Mutating a nanobody against a Streptomyces lipoprotein

The target is an SCO0607 family lipoprotein from an unclassified Streptomyces: MKDAICRGGEYPVMTVGGTGSACVSDGKPPPEGFTRYPDGKVPEHVDDSWDVYWRTHTLDDKGTIIDAPAPR

The starting nanobody, numbered sequentially along its chain, is: EVQLLESGGGLVQAGDSLRLSCAASGRTGSINAMGWFRQAPGKEREFVAAIRLSDGSTYYADSVKGRFTISRDNAKNTVYLQMNSLKPEDTAIYYCAASWASPRYGDYGQEFFAYWGQGTQVTVSS

Here is the predicted structure of the unmutated complex.
Amino acid sequence: MKDAICRGGEYPVMTVGGTGSACVSDGKPPPEGFTRYPDGKVPEHVDDSWDVYWRTHTLDDKGTIIDAPAPR
Amino acid sequence: EVQLLESGGGLVQAGDSLRLSCAASGRTGSINAMGWFRQAPGKEREFVAAIRLSDGSTYYADSVKGRFTISRDNAKNTVYLQMNSLKPEDTAIYYCAASWASPRYGDYGQEFFAYWGQGTQVTVSS
């Protein structure tokens, strides 16, 4: 059984420069430090290929895909 | 538009328990997460715990795991922080916070939360 990553009326966002993820109510902006996933690379279901991908990859402040920073 | 009111703070001895409450009022239908931060004198405000209101999933800072429990009432307008086995290091002003965003995974700083209470003091003496 595959659950959607966000419920209806929400959209997914990711941390810029980190591996955080959240769902945001439609009509609200992403919280500071979060952005929408890039087009064509948006997770749809928990643990789908893009959901897994973004656990080790992130975006820099210019929107370029980079490896996620190592834990401190 | 959303107001948060904390209660339950006070002075206790090390090893004691204390329960904080945070009541949300106003336009609460847009809130998807609630949580607690704390700030000790001379330190940065730090994350303590959060709950996702859609399904009750909980998130804890490592420093409080196993000792603190966040929960909510049935109406999802009030959250609680049950603090057990309190230590002097837990002394801080505890702030309730709320967000229109729901956490999925990762670390969440105070910038994730849009609404804040005024805080309630918890003091733990040795």
């Amino acid at each position: 059984m595959k659950d959607a990553i966000c419920r209806g009326g929400e959209y997914p966002v990711m941390t810029v420069g980190g591996t955080g993820s959240a769902c945001v109510s439609d009509g609200k902006p992403p919280p500071e430090g979060f952005t929408r996933y890039p087009d064509g690379k948006v997770p749809e279901h928990v643990d789908d290929s893009w959901d897994v991908y973004w656990r080790t990859h992130t975006l820099d402040d210019k929107g370029t895909i980079i490896d996620a920073p190592a834990p401190r | 538009e959303v107001q948060l009111l904390e209660s339950g703070g006070g002075l206790v001895q090390a090893g004691d328990s204390l329960r904080l409450s945070c009541a949300a009022s106003g336009r609460t239908g847009s809130i998807n997460a609630m949580g607690w931060f704390r700030q000790a004198p001379g330190k940065e405000r730090e994350f303590v715990a959060a709950i996702r209101l859609s399904d009750g999933s909980t998130y804890y800072a490592d420093s409080v795991k196993g000792r603190f429990t966040i929960s909510r009432d049935n109406a999802k307008n009030t959250v609680y922080l049950q603090m057990n086995s309190l230590k002097p290091e837990d002394t801080a002003i505890y702030y309730c916070a709320a967000s229109w965003a729901s956490p999925r995974y990762g670390d969440y700083g105070q910038e994730f939360f849009a609404y804040w209470g005024q805080g309630t003091q918890v003091t733990v003496s040795s």

All structures and binding effects here are computed predictions, not measurements.

Step 1 is W100->V + G106->Y, both in CDR3. Were the binder to take on this pair, the predicted result would be a large loss of binding. W100 lies against target K28 and P29 and hydrogen bonds to the P29 backbone, while G106 only grazes target T19 and G20. The variant cannot be placed reliably on the target. Valine lacks tryptophan's broad ring and its NH, and tyrosine may crowd a spot suited to glycine, so either could be responsible. The starting design remains the parent sequence.

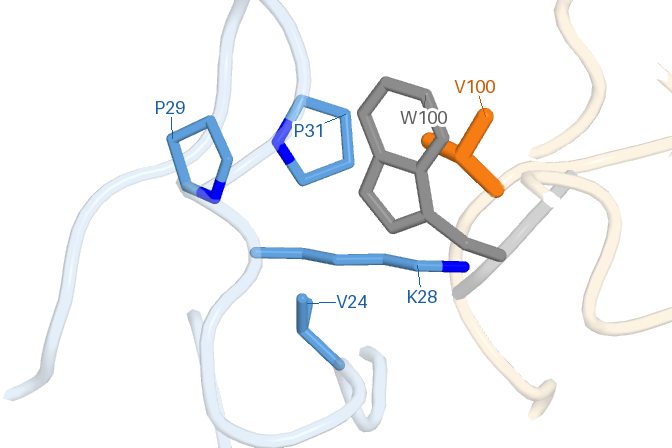
W100->V, with the old side chain in gray, the new one in orange, and target V24, K28, P29 and P31 in blue. In every panel, a dashed line is a polar contact in that particular model; the text goes by what most predictions agree on, which may be fewer bonds.

Step 2 is R104->I, which basically pushes predicted binding upward. The arginine touches target I5, S21, A22 and C23 and forms a salt bridge with target D51, but it also sits near the positive charge of target R55. Isoleucine keeps the backbone hydrogen bond to S21 and still covers S21 through C23. Shedding the repulsion while keeping a nonpolar surface on this strand may be worth more here than the salt bridge. This variant becomes the parent sequence.

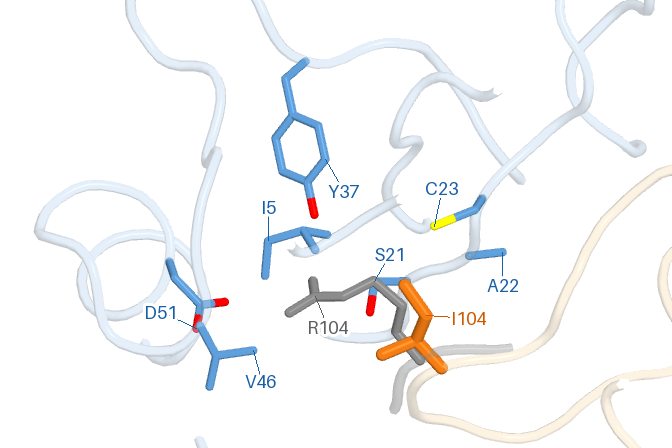
R104->I among target I5, S21, A22, C23 and D51.

In step 3, A101->V + S102->F + E111->I leaves the nanobody a far weaker binder in the prediction. In the parent sequence, A101 nestles against target V24 and P31, S102 pairs its backbone with target C23, and E111 touches target E32. No dependable arrangement emerges for the variant. Larger side chains at 101 and 102 could hold the loop off the target's strand, though the three mutations cannot be judged separately. None is kept.

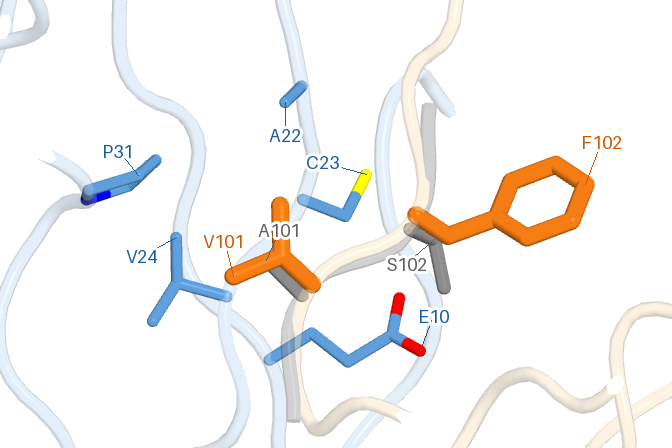
A101->V + S102->F beside target A22, C23, V24 and P31.

Step 4 is W100->R + Y105->R. With both in place, the expected result is a severe loss of binding. R100 finds no lasting partner, giving up tryptophan's contacts with target K28 and P29 and its backbone hydrogen bonds to target S25. R105 keeps the backbone pairing with target S21 and gains a salt bridge to target D51, at the price of lying against the like-charged R55. The vacated tryptophan site is a plausible main cause, and the parent sequence stays.

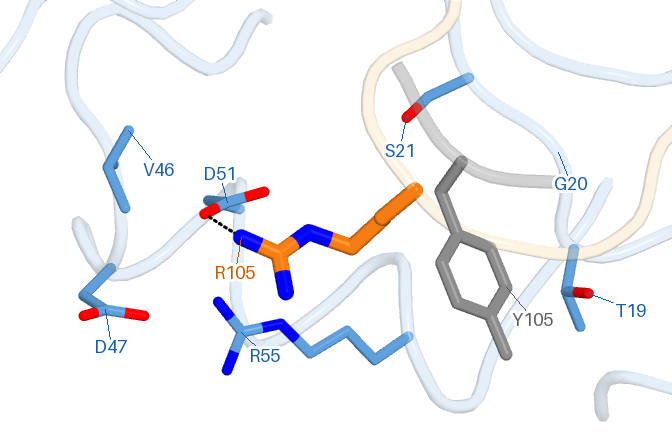
Y105->R near target S21, D51 and R55.

Step 5, I104->N, pushes predicted binding sharply downward. Asparagine preserves the backbone pairing with target S21 and adds a side-chain hydrogen bond to it, but no longer reaches target C23. Further along the loop, binder W100 loses its backbone bonds to target S25. The two residues are similar in size, which suggests that nonpolar surface matters more at 104 than an extra hydrogen bond. Isoleucine stays.

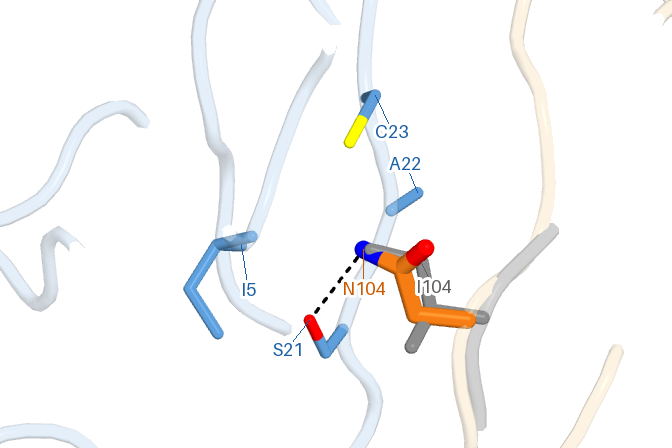
I104->N alongside target I5, S21, A22 and C23.

In step 6, S54->P + A101->T leaves a binder that is predicted to be weaker. Both sites keep their partners: P54 in CDR2 still meets target R7, and T101 still meets target V24 and P31. Elsewhere, binder R52 gains a salt bridge to target E10, while binder Y108 lets go of target S21 and F34. A branched threonine or a rigid proline may nudge the loops enough to cause that trade. The pair is dropped.

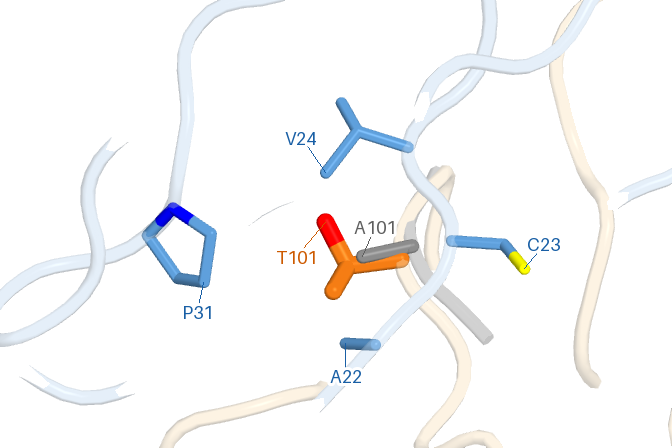
A101->T next to target A22, C23, V24 and P31.

Step 7 is Y108->N. Were the binder to adopt it, the computed result would be a loss of binding. Like tyrosine, asparagine hydrogen bonds to the backbone of target S21 and touches target F34. However, the binder shifts on the target, breaking the bond from its N32 to target R7 and those from its W100 backbone to target S25. Perhaps the shorter side chain keeps its partners only by pulling other residues out of position. Tyrosine is retained.

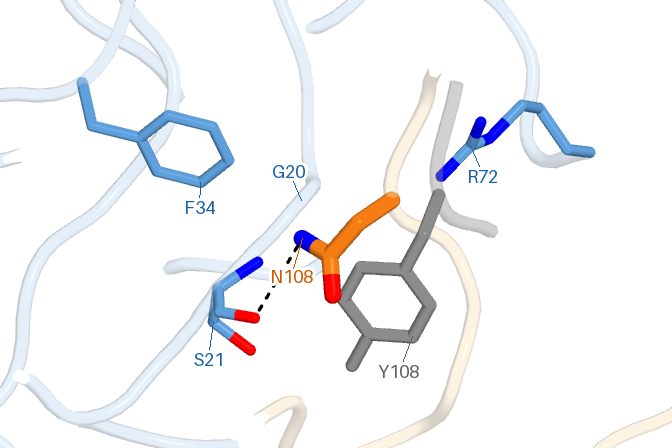
Y108->N near target G20, S21, F34 and R72, with the old binder laid onto the new pose.

Step 8 is Y108->D + E111->Y, which basically drives predicted binding far downward. Neither new residue holds a stable contact, so position 108 loses target S21 and F34, and position 111 loses target E32. Binder A101 also slips off target V24. A short, charged aspartate seems a poor substitute for a ring beside phenylalanine, although this step does not isolate it. The parent sequence is unchanged.

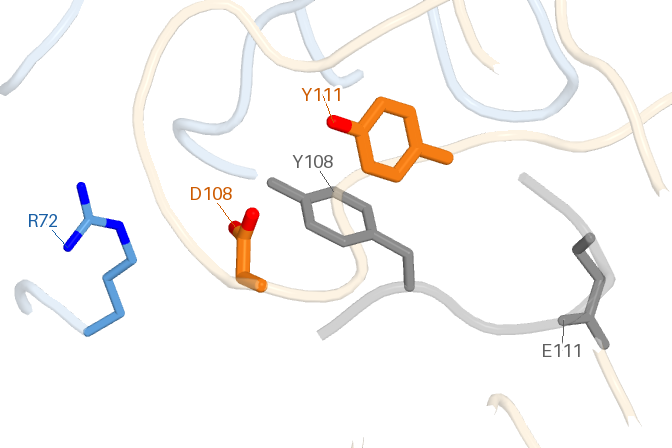
Y108->D + E111->Y with target R72, the old binder superimposed on the new pose.

In step 9, N32->I + I104->R leaves the nanobody about as good a binder, by prediction. In CDR1, I32 exchanges asparagine's hydrogen bonds to target R7 and S25 for simple contact with target E10. R104 recovers the salt bridge to target D51, along with its closeness to target R55, and binder Y105 loses its backbone pairing with target S21. The gains and losses may roughly cancel, and the parent sequence stays.

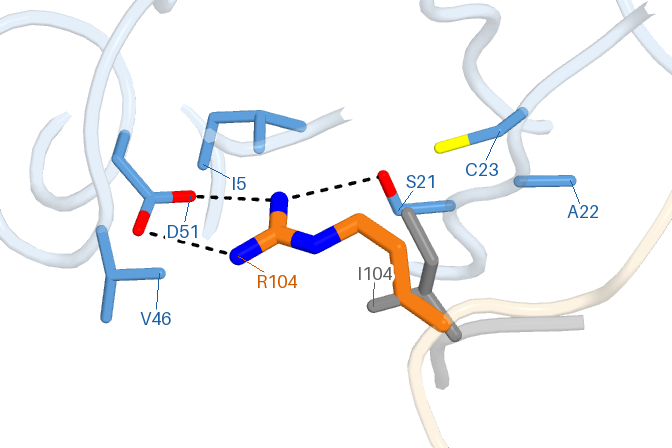
I104->R among target I5, S21, A22, C23, V46 and D51.

Step 10 is W100->N + Y108->F. Taking on both would bring a steep loss of predicted binding, and the modelling gives no trustworthy complex. Asparagine is probably too small to cover target K28 and P29 as tryptophan does. Phenylalanine keeps a ring for target F34 but has no hydroxyl to offer the backbone of target S21. Both losses could contribute, and neither mutation is carried forward.

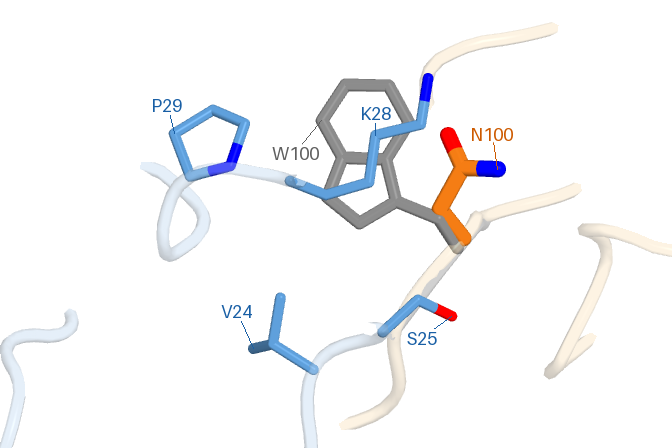
W100->N by target V24, S25, K28 and P29, with the variant laid onto the earlier design's pose.

In step 11, W100->L + F112->V leaves what is expected to be a much weaker binder. In the parent sequence, F112 rests on a hydrophobic patch of target A22, P31 and F34, while W100 covers target K28 and P29. The variant has no convincing fit. Since both replacements are still hydrophobic, size and flat aromatic shape probably matter at one or both sites. Both rings stay.

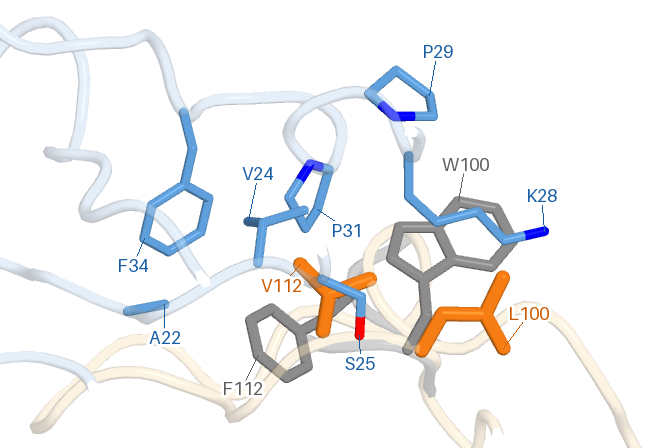
W100->L + F112->V near target A22, K28, P29, P31 and F34, with the variant placed in the earlier design's pose.

Step 12, I104->V, basically moves predicted binding nowhere. Valine keeps the backbone pairing with target S21 and the contact with S21 and A22, and it touches target I5 in place of C23. It is isoleucine minus one carbon, with the same branching near the backbone, so it can plausibly do the same job. The parent sequence keeps I104.

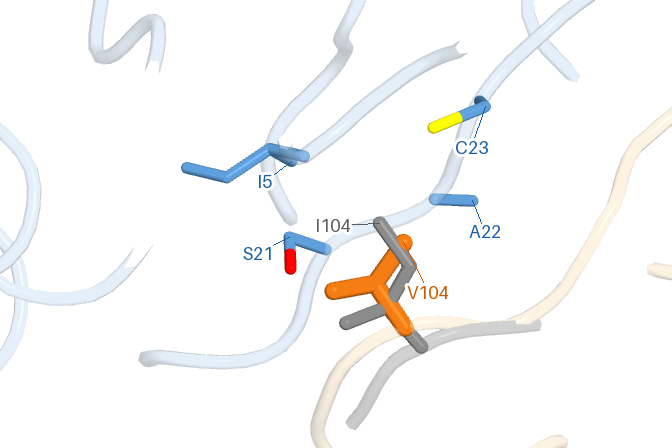
I104->V beside target I5, S21, A22 and C23.

Step 13 is S30->M + Y105->L. Were the binder to carry these, the modelled result would be a major loss of binding. In the parent sequence, S30 only brushes target S25, while Y105 pairs its backbone with target S21 and leans on target R72. An aromatic ring generally suits an arginine neighbor better than leucine does, but the variant's placement is too uncertain for contacts to explain the drop. Neither mutation is kept.

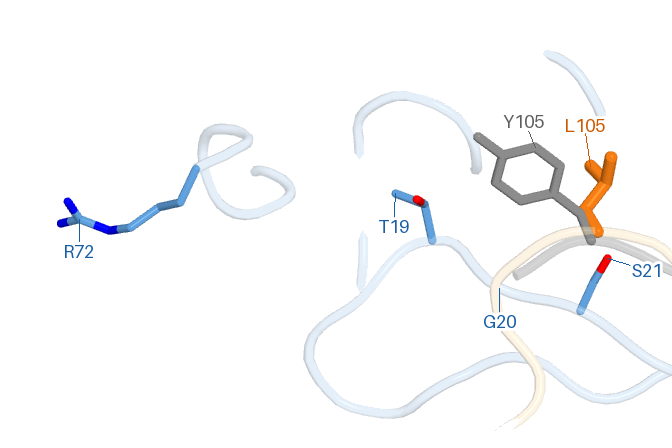
Y105->L near target T19, G20, S21 and R72.

Step 14, N32->S + P103->S, pushes computed binding upward. S32 hydrogen bonds to target E10 instead of R7 and S25, binder R52 gains a salt bridge to that same E10, and binder S30 picks up a backbone hydrogen bond to target S25. Position 103 only skims target S21 and A22 before and after, though removing proline may let CDR3 settle differently. The new polar contacts seem to outweigh the bonds that binder Y105 and Y108 lose with target S21. Both mutations join R104->I in the parent sequence.

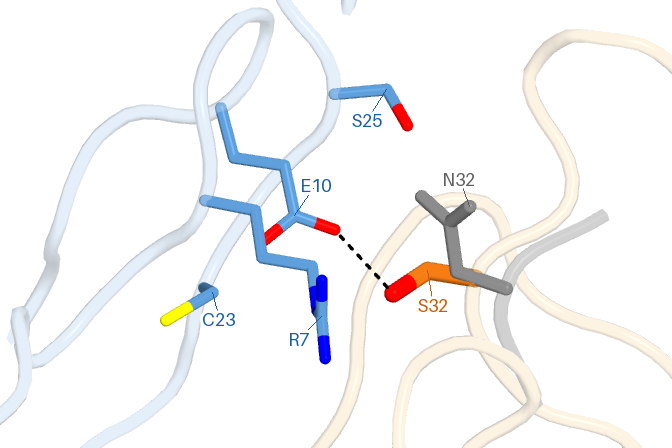
N32->S among target R7, E10, C23 and S25.

In step 15, F112->D leaves the nanobody a far weaker binder in the calculation, with no reliable position on the target. The mutation takes a ring away from target A22, P31 and F34 and offers those nonpolar residues a carboxylate, which is costly to remove from water. Nearby target E32 may add repulsion. As a lone mutation, it points directly to the importance of this position, and F112 stays.

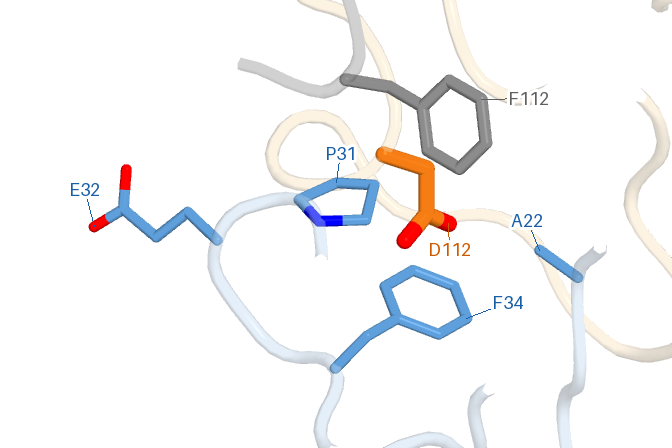
F112->D next to target A22, P31, E32 and F34.

Step 16 is S30->R + I104->N + F112->Y. With all three, the predicted result is a large loss of binding. R30 adds contact with target K28 and a hydrogen bond to the backbone of target D26. But Y112 keeps only F34 of the target's hydrophobic patch, and binder R52 loses its salt bridge to target E10. N104 again hydrogen bonds to target S21, yet it was damaging alone in step 5 and likely shares the blame. The parent sequence stays.

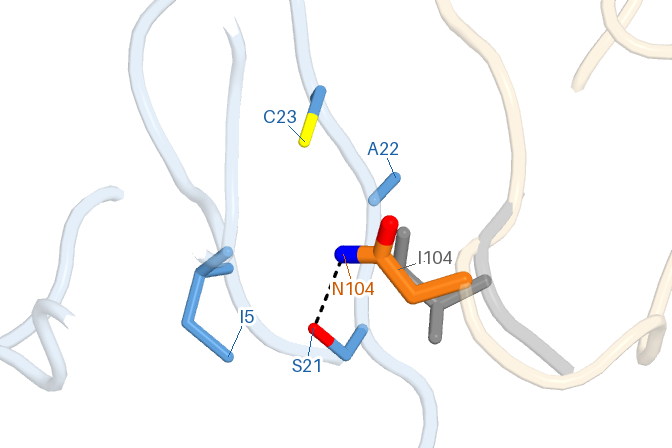
I104->N with target I5, S21, A22 and C23.

Step 17 is I31->L + I104->R + E111->Y, which basically moves predicted binding upward. Position 31 has no persistent target contact with either residue. R104 gives up target A22 but reaches target I5, hydrogen bonds to S21 and restores the D51 salt bridge, still close to target R55. Y111 touches target E32 as the glutamate did, without setting one negative charge beside another. Arginine fared worse than isoleucine in step 2, so the gain may come from Y111 or from the altered surroundings, but no variant separates these effects. All three are kept.

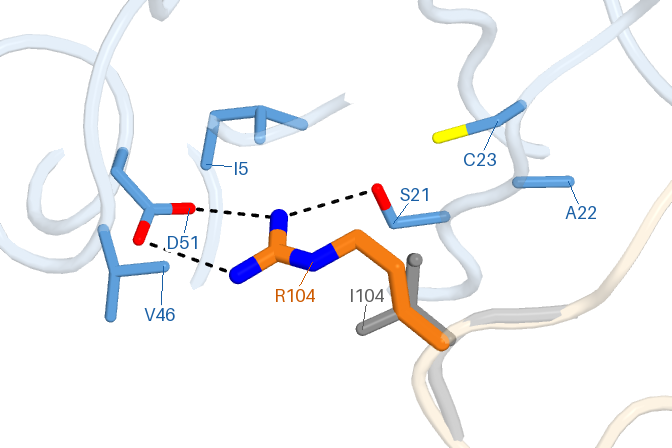
I104->R beside target I5, S21, A22, C23, V46 and D51.

That variant is the best overall, with a confidently modelled interface and far better predicted binding than the start. Position 104 has returned to arginine, so the net change is I31->L + N32->S + P103->S + E111->Y.

Its sequence is: EVQLLESGGGLVQAGDSLRLSCAASGRTGSLSAMGWFRQAPGKEREFVAAIRLSDGSTYYADSVKGRFTISRDNAKNTVYLQMNSLKPEDTAIYYCAASWASSRYGDYGQYFFAYWGQGTQVTVSS

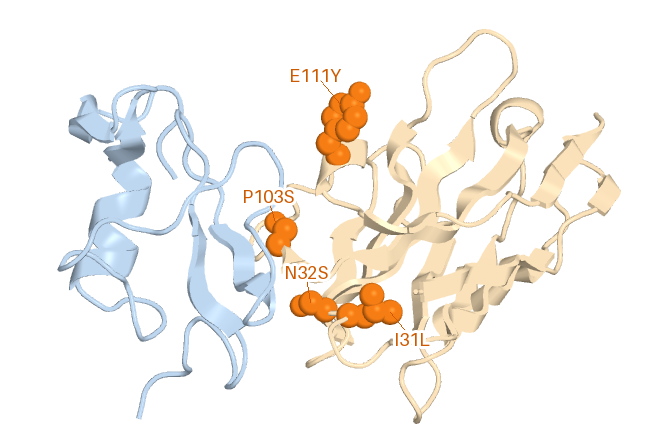
The whole final complex, with the target in pale blue, the binder in pale orange, and side chains that differ from the start as orange spheres.

Against this target, the predictions favor a CDR3 that runs along the strand from S21 to S25, with the backbones of binder residues 100, 102 and 104 bonded to target S25, C23 and S21. Aromatic side chains appear to anchor that pairing: W100 over target K28 and P29, and F112 on target A22, P31 and F34. Every variant lacking either does far worse, although W100 is only ever changed alongside another residue. The favored designs also keep small residues at 101 and 102 and tyrosines at 105 and 108.

Binder position 104 seems to need nonpolar carbon against the strand, whether from isoleucine, valine or the long stem of arginine, which can also reach target D51. Around this core, the predictions favor serines at 32 and 103 as a pair, with S32 bonding to target E10, and tyrosine at 111 beside target E32 in the company of L31 and R104.

They disfavor a carboxylate on the hydrophobic patch, short polar residues at 104 or 108, and probably added bulk at 101 and 102. A new hydrogen bond or salt bridge is no guarantee of progress, since several variants gain one while losing ring contacts or backbone pairing and are predicted to bind more weakly.